Nanobody variants against the NTR domain of human complement C3

Target, the NTR domain of human complement C3: CFIQKSDDKVTLEERLDKACEPGVDYVYKTRLVKVQLSNDFDEYIMAIEQTIKSGSDEVQVGQQRTFISPIKCREALKLEEKKHYLMWGLSSDFWGEKPNLSYIIGKDTWVEHWPEEDECQDEENQKQCQDLGAFTESMVVFGC

Starting nanobody (numbered sequentially, not by an antibody scheme): EVQLVESGGGLVQPGGSLTLSCAASGFTFSDYVMAWYRQAPGKKRELVAGISDEDSTLYADSVKGRFTISRDNAKNSVYLQMNSLRAEDTAVYYCAAGSRNSLASRLMDYWGQGTLVTVSS

In silico complex, binder last:
Amino acid sequence: CFIQKSDDKVTLEERLDKACEPGVDYVYKTRLVKVQLSNDFDEYIMAIEQTIKSGSDEVQVGQQRTFISPIKCREALKLEEKKHYLMWGLSSDFWGEKPNLSYIIGKDTWVEHWPEEDECQDEENQKQCQDLGAFTESMVVFGC
Amino acid sequence: EVQLVESGGGLVQPGGSLTLSCAASGFTFSDYVMAWYRQAPGKKRELVAGISDEDSTLYADSVKGRFTISRDNAKNSVYLQMNSLRAEDTAVYYCAAGSRNSLASRLMDYWGQGTLVTVSS
């Protein structure tokens, strides 16, 4: 499962360093469309709303992709339908082949709730929202 | 041998201004992304501002509107104008240069030794 170690909030530089690590294939802003729980693994159907970094999957904005996760990660992830997320992961974390390719949520996958626009007006979320905007701008304008 | 030398740090009162300079040598300055980072004691280093080889700029939200990054390729120098300084701006400020078009700190090729900025009454 993906787990934050520090009690401190993640910094802009930490996001930039991690997203640009060798092996990171994609960076997306997503919206969770549907959760399909099962006895084997969970499926998260994500709409790709922004390709902050395009990877080996040449997905277009608006298309949907399946992200699969071990059941043991369900409680740690706590993903909710209609919410937005910043996601990035490794080129090695795919299951299957096109056109039925699925993304694997593994130990090196970043999954971070992206607050809604009205939630970004709350003082407690302002820094995160500002950092996510700066992160996106840096990735789009400067890259890795 | 590459050098990045920061200068202009010092003690300043809240609301004051400072200009940091970073003089570069030993590489083709105009081809590099330049950036300022800062690190307060006991805290992780954070990005303050970056400027691409084509003069595109990016600022951390905590400094946007108060700090301005600029470069002078004729003088092989990058600058950080800091206005309306606050106590939380107290840190050692580092200049960094990267041949990759990236502001990720681990992709920076060269780092200066830092210059201390203290904002205190």
């Amino acid at each position: 499962c993906f787990i934050q170690k520090s009690d401190d909030k993640v910094t802009l530089e930490e996001r930039l360093d991690k997203a640009c690590e060798p092996g990171v294939d994609y960076v997306y802003k997503t919206r969770l469309v549907k959760v399909q729980l099962s006895n084997d693994f969970d499926e998260y159907i994500m709409a790709i709303e922004q390709t902050i970094k395009s990877g080996s999957d040449e997905v277009q904005v608006g298309q949907q992709r399946t992200f699969i996760s071990p059941i043991k990660c369900r409680e740690a992830l706590k993903l909710e339908e209609k919410k937005h997320y910043l996601m990035w992961g490794l080129s090695s974390d795919f299951w299957g082949e096109k056109p039925n390719l699925s993304y694997i949520i593994g130990k090196d996958t970043w999954v971070e709730h992206w607050p809604e626009e009205d939630e970004c007006q709350d003082e407690e979320n302002q820094k995160q929202c500002q950092d996510l905007g700066a992160f996106t701008e840096s990735m789009v304008v400067f890259g890795c | 041998e590459v050098q990045l030398v920061e200068s202009g740090g010092g003690l300043v009162q809240p609301g004051g201004s400072l200009t940091l300079s970073c003089a570069a040598s030993g590489f083709t300055f105009s081809d590099y992304v330049m950036a300022w980072y800062r690190q307060a004691p006991g805290k992780k280093r954070e990005l303050v501002a970056g400027i691409s080889d084509e003069d595109s700029t990016l600022y951390a939200d905590s400094v946007k509107g108060r700090f301005t990054i600029s470069r002078d390729n004729a003088k092989n120098s990058v600058y950080l104008q800091m206005n309306s300084l606050r106590a939380e701006d107290t840190a050692v400020y580092y200049c960094a240069a990267g041949s990759r078009n990236s502001l990720a700190s681990r992709l920076m090729d060269y780092w200066g030794q830092g210059t201390l900025v203290t904002v205190s009454s």

All structures and binding effects here are computed predictions, not measurements.

V33Q/R106N, applied to CDR1 and CDR3 of the starting nanobody, yields a looser predicted binder. It replaces a small hydrophobic side chain and a positively charged one with neutral amides. Neither design can be placed reliably on C3, so contacts cannot explain the result. The starting design remains the parent.

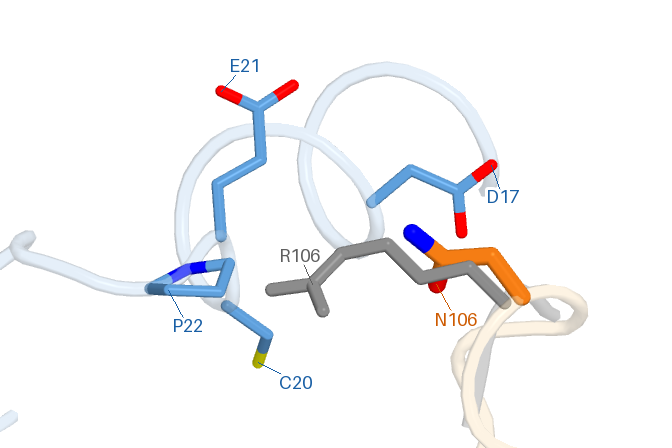
R106N, with the old side chain in gray, the new one in orange, and target Asp17, Cys20, Glu21 and Pro22 in blue. Each close-up shows one of several predicted models, with close polar atoms joined by dashes; only those that persist from model to model count as bonds in the text.

S52N, in CDR2, is predicted to strengthen binding greatly. The parent has no well-defined position on the target, whereas the mutant settles with Asn52 against target Phe142. The longer amide side chain may reach the aromatic ring better than serine does. This mutant becomes the parent.

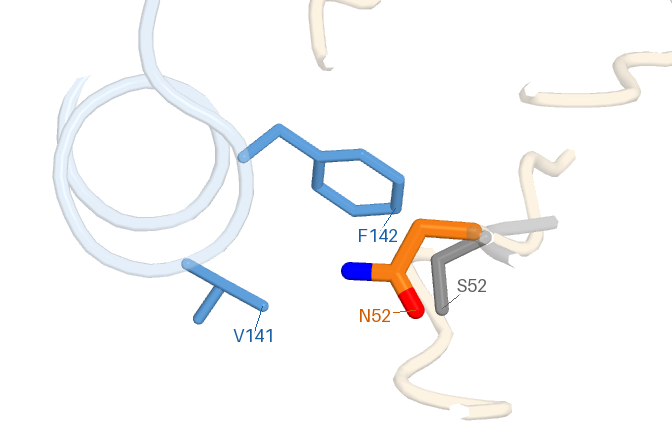
S52N, with target Val141 and Phe142.

The L58F/S102T mutant forms a tighter modelled complex than the parent. In CDR2, Leu58 lies against Glu137, Ser138 and Phe142 on a target helix, and the larger Phe58 keeps these contacts while adding target Leu12 and Ala134. In CDR3, Thr102 rests on target Cys144 as serine does, and adds a hydrogen bond to the backbone of target Gly143. The broader packing, the new bond or both could account for the gain. Both mutations are carried forward.

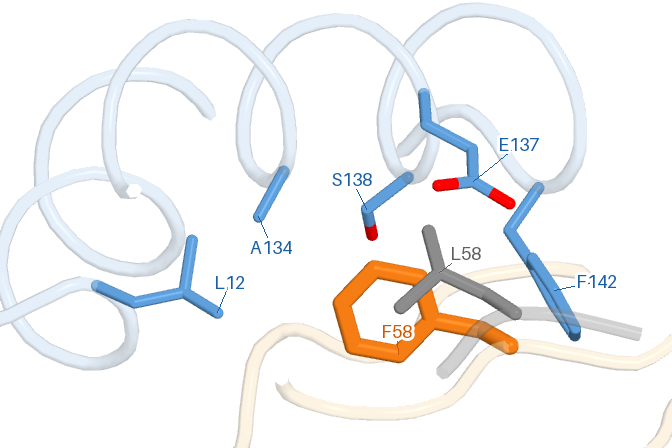
L58F, with target Leu12, Ala134, Glu137, Ser138 and Phe142.

G50I/N101K gives a much looser predicted binder. In the parent, Gly50 of CDR2 just grazes target Phe142, while Asn101 of CDR3 packs against that residue and hydrogen bonds to its backbone. The mutant has no reliable binding position. Extra bulk may crowd the phenylalanine, though this pair alone cannot show which mutation is responsible. Neither is kept.

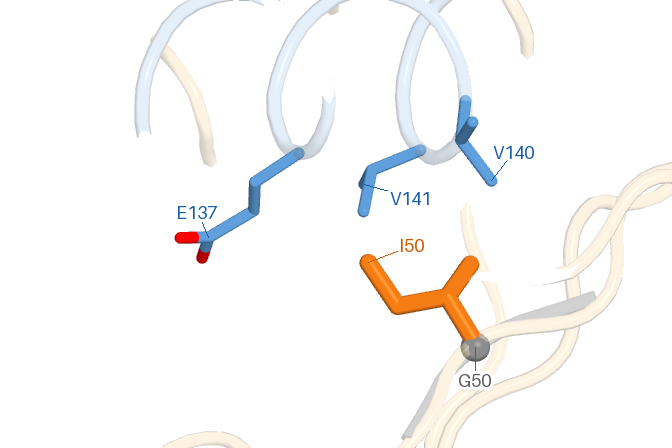
G50I, with the parent overlaid on the mutant and target Glu137, Val140 and Val141 drawn.

S56N is predicted to leave binding about the same. Ser56 in CDR2 only brushes target Val141 and Phe142, and Asn56 sits more fully against Val141. That contact seems to be worth little, and the parent is retained.

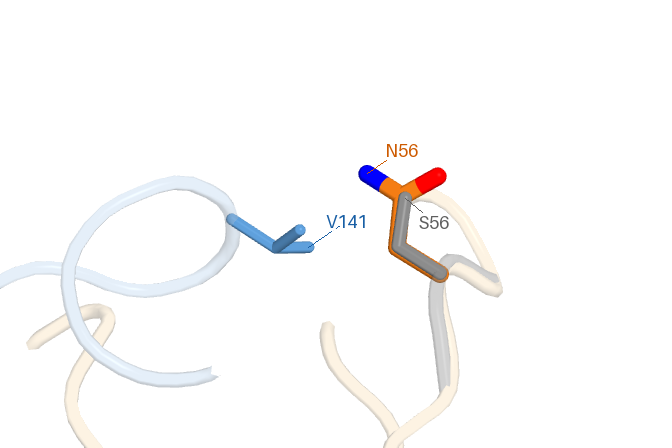
S56N, with target Val141.

The N101S mutant is expected to bind far less tightly than the parent. Asn101 holds target Phe142 through packing and a hydrogen bond to its backbone, but Ser101 makes no lasting contact, probably because it is too short. The nanobody shifts, bringing its Ala35 and Leu47 onto Phe142 and its Asn52 onto target Val141. Binder Tyr37 leaves target Glu13, and the salt bridges from binder Lys44 and Arg45 to target Glu14 and Glu13, respectively, are lost. Asn101 stays.

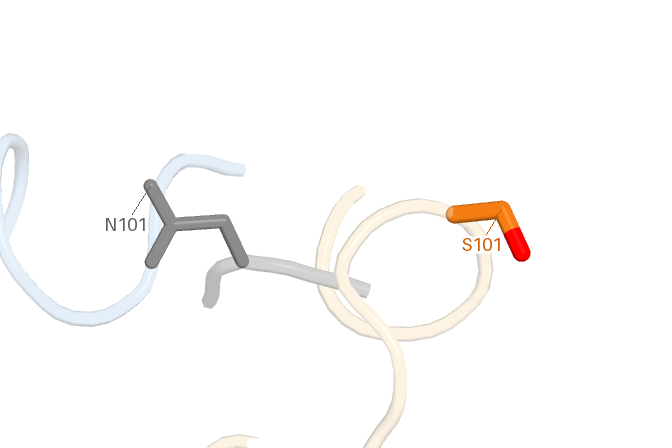
N101S, with the parent overlaid on the mutant.

G50F on its own yields a far looser binder in the predictions. Gly50 lightly touches target Phe142, and with phenylalanine there the nanobody no longer docks in a dependable way. Together with the earlier Ile50 mutant, this suggests that glycine is useful for the room it leaves the target's ring. The mutation is dropped.

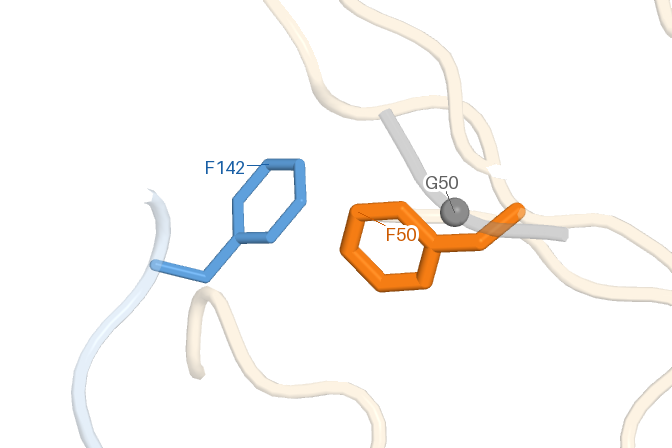
G50F, with target Phe142.

R106K, in CDR3, is computed to strengthen binding slightly. Both residues pack against target Asp17 and hydrogen bond to it through their own backbone. Lysine keeps the positive charge but gives up arginine's contact with target Glu21, so the contacts offer no clear reason for the small gain. Lys106 joins the parent.

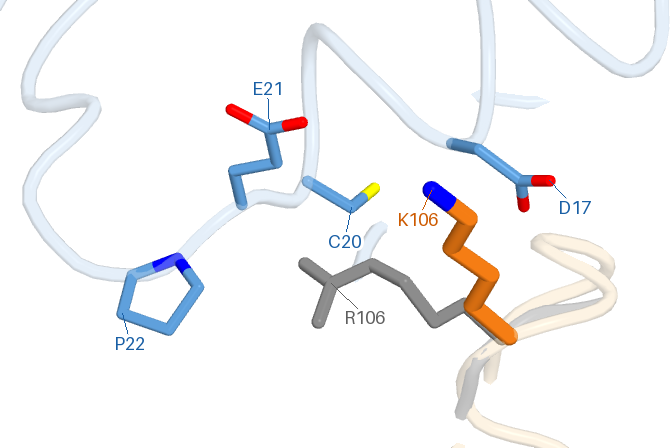
R106K, with target Asp17, Cys20, Glu21 and Pro22.

The modelled complex with the L103Y mutant is probably less tight than the parent's. Leu103 in CDR3 sits against target Phe142. Tyr103 instead touches target Leu16, Asp17, Cys20 and Cys144, with a hydrogen bond to Asp17 and a backbone-to-backbone one with Cys144. The nanobody also moves: its Ala35 and Leu47 meet Phe142, and its Asn52 bonds to the backbone of target Val140. As with N101S, binder Tyr37, Lys44 and Arg45 lose their hold on target Glu13 and Glu14, which may outweigh the new contacts. The parent keeps Leu103.

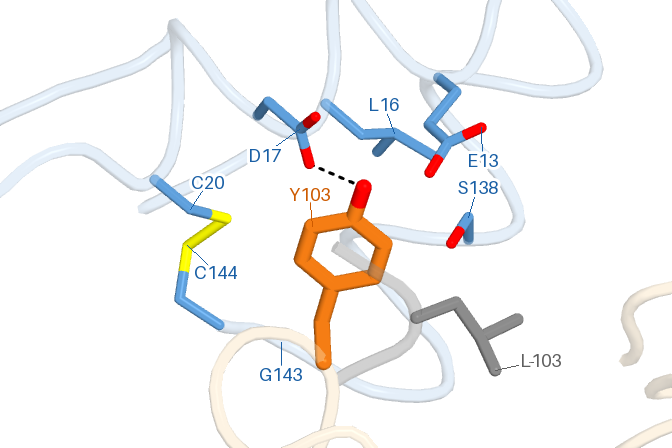
L103Y, with target residues including Leu16, Asp17, Cys20 and Cys144.

L103W produces a much looser predicted binder. Where leucine packs against target Phe142, tryptophan leaves the whole complex too uncertain to assign contacts. Both aromatic substitutions may be too large for the space leucine occupies. The parent is unchanged.

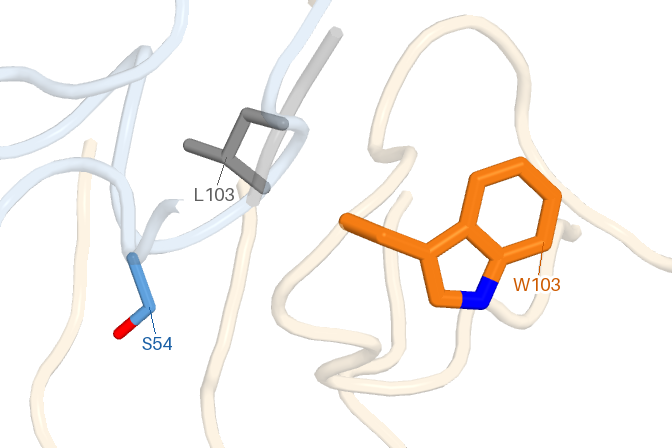
L103W, with the parent overlaid on the mutant and target Ser54 drawn.

F58V/S105L is predicted to make little difference to binding. Compared with Phe58, Val58 loses target Leu12 and Ala134, keeps Glu137, Ser138 and Phe142, and picks up Val141. In CDR3, Ser105 packs against target Glu13 and hydrogen bonds to both Glu13 and Asp17, while Leu105 retains only the bond from its backbone to Asp17. The backbone of binder Leu47 gains a hydrogen bond to Glu13 as binder Tyr37 and Arg45 let go of it. The mutations may each be neutral or may offset each other, and neither is carried forward.

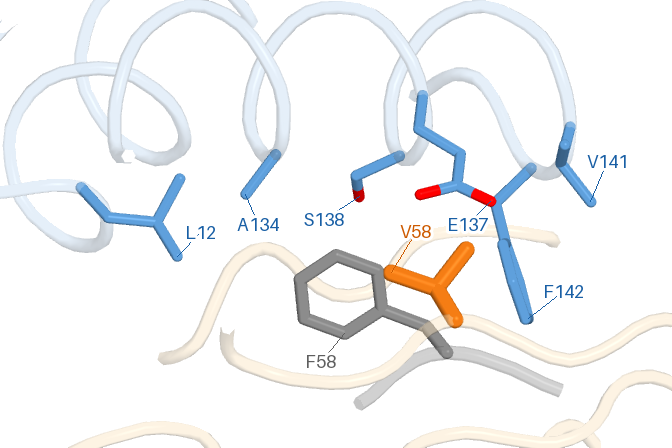
F58V, with target Leu12, Ala134, Glu137, Ser138, Val141 and Phe142.

The A104K mutant is expected to hold C3 much less tightly than the parent. Ala104 in CDR3 fits against target Leu16 and Cys20, whereas the mutant cannot be placed with any certainty. A long, charged side chain likely suits this close, nonpolar contact poorly. Alanine is retained.

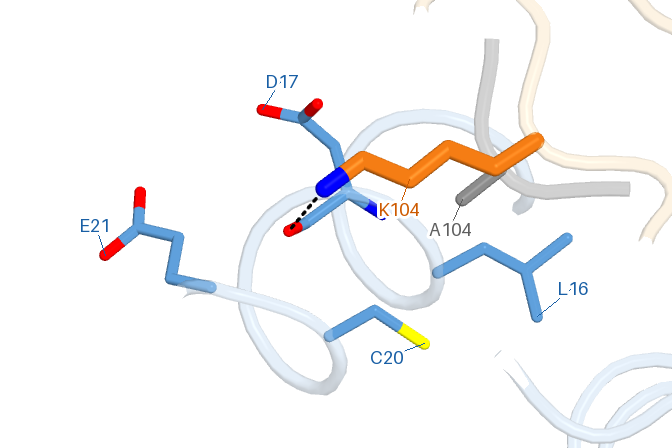
A104K, with target Leu16, Asp17, Cys20 and Glu21.

S105M yields a tighter predicted binder. Met105 gives up serine's side-chain hydrogen bonds to target Glu13 and Asp17, but still packs against Glu13 and bonds to Asp17 through its backbone. Binder Leu47 now lies against Glu13 and offers it a backbone hydrogen bond. Meanwhile Glu13 loses its contact with binder Tyr37 and its salt bridge with binder Arg45, and comes near the like-charged binder Glu46. The flexible methionine and Leu47 may together seat Glu13 better, although such mixed changes do not fully explain the gain. This mutant becomes the parent.

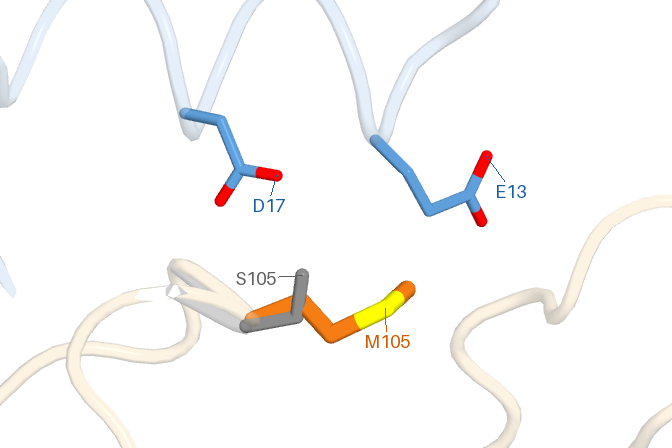
S105M, with target Glu13 and Asp17.

V33T/S56N is computed to leave binding essentially unchanged. Thr33 is close to valine in shape and keeps its contact with target Phe142. Asn56 again lies against target Val141, which serine only skims. The pair is not kept.

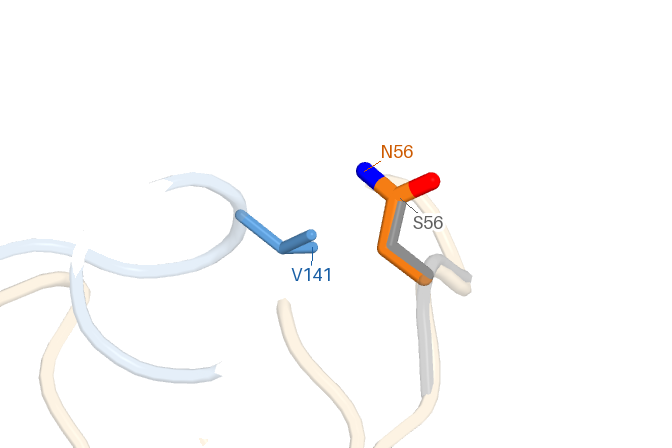
S56N in the V33T/S56N mutant, with target Val141.

The best design overall carries S52N/L58F/S102T/S105M/R106K. It has a confidently modelled interface and is predicted to bind far more tightly than the starting nanobody.

Its sequence: EVQLVESGGGLVQPGGSLTLSCAASGFTFSDYVMAWYRQAPGKKRELVAGINDEDSTFYADSVKGRFTISRDNAKNSVYLQMNSLRAEDTAVYYCAAGSRNTLAMKLMDYWGQGTLVTVSS

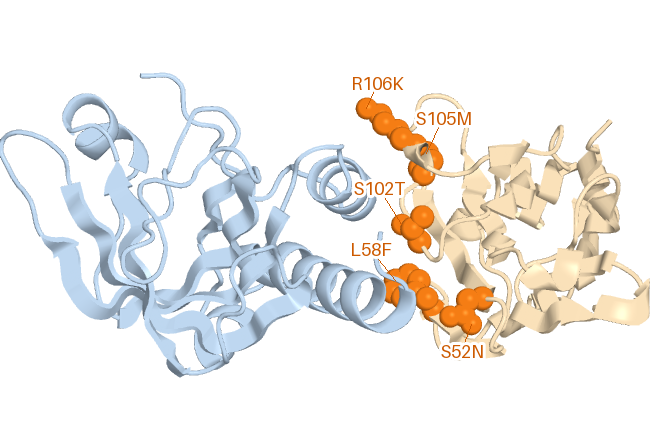
The whole final complex, with the target in pale blue, the binder in pale orange and the side chains that differ from the start as orange spheres.

The predictions favor a binder that surrounds target Phe142 without crowding it. Binder Val33, Asn52, Phe58, Asn101 and Leu103 all touch this residue. The clearest preferences are for asparagine over serine at binder positions 52 and 101, the latter bonding to the target backbone. Phe58 along the target helix and Thr102 against target Gly143 and Cys144 are favored as a pair, though their separate contributions are unknown.

On the target helix bearing Glu13, Leu16, Asp17 and Cys20, the predictions favor a small Ala104, a flexible, nonpolar Met105 and, slightly, Lys106 over arginine, with the backbones of the last two bonding to Asp17. The binder's framework also takes part: Leu47 holds target Glu13, and Lys44 and Lys64 form salt bridges with target Glu14 and Glu137, respectively. Binder position 56 accepts serine or asparagine, and position 33 appears to tolerate threonine. The predictions argue against bulk at binder position 50, shortening Asn101, a long, charged side chain at 104, and tryptophan or probably tyrosine at 103.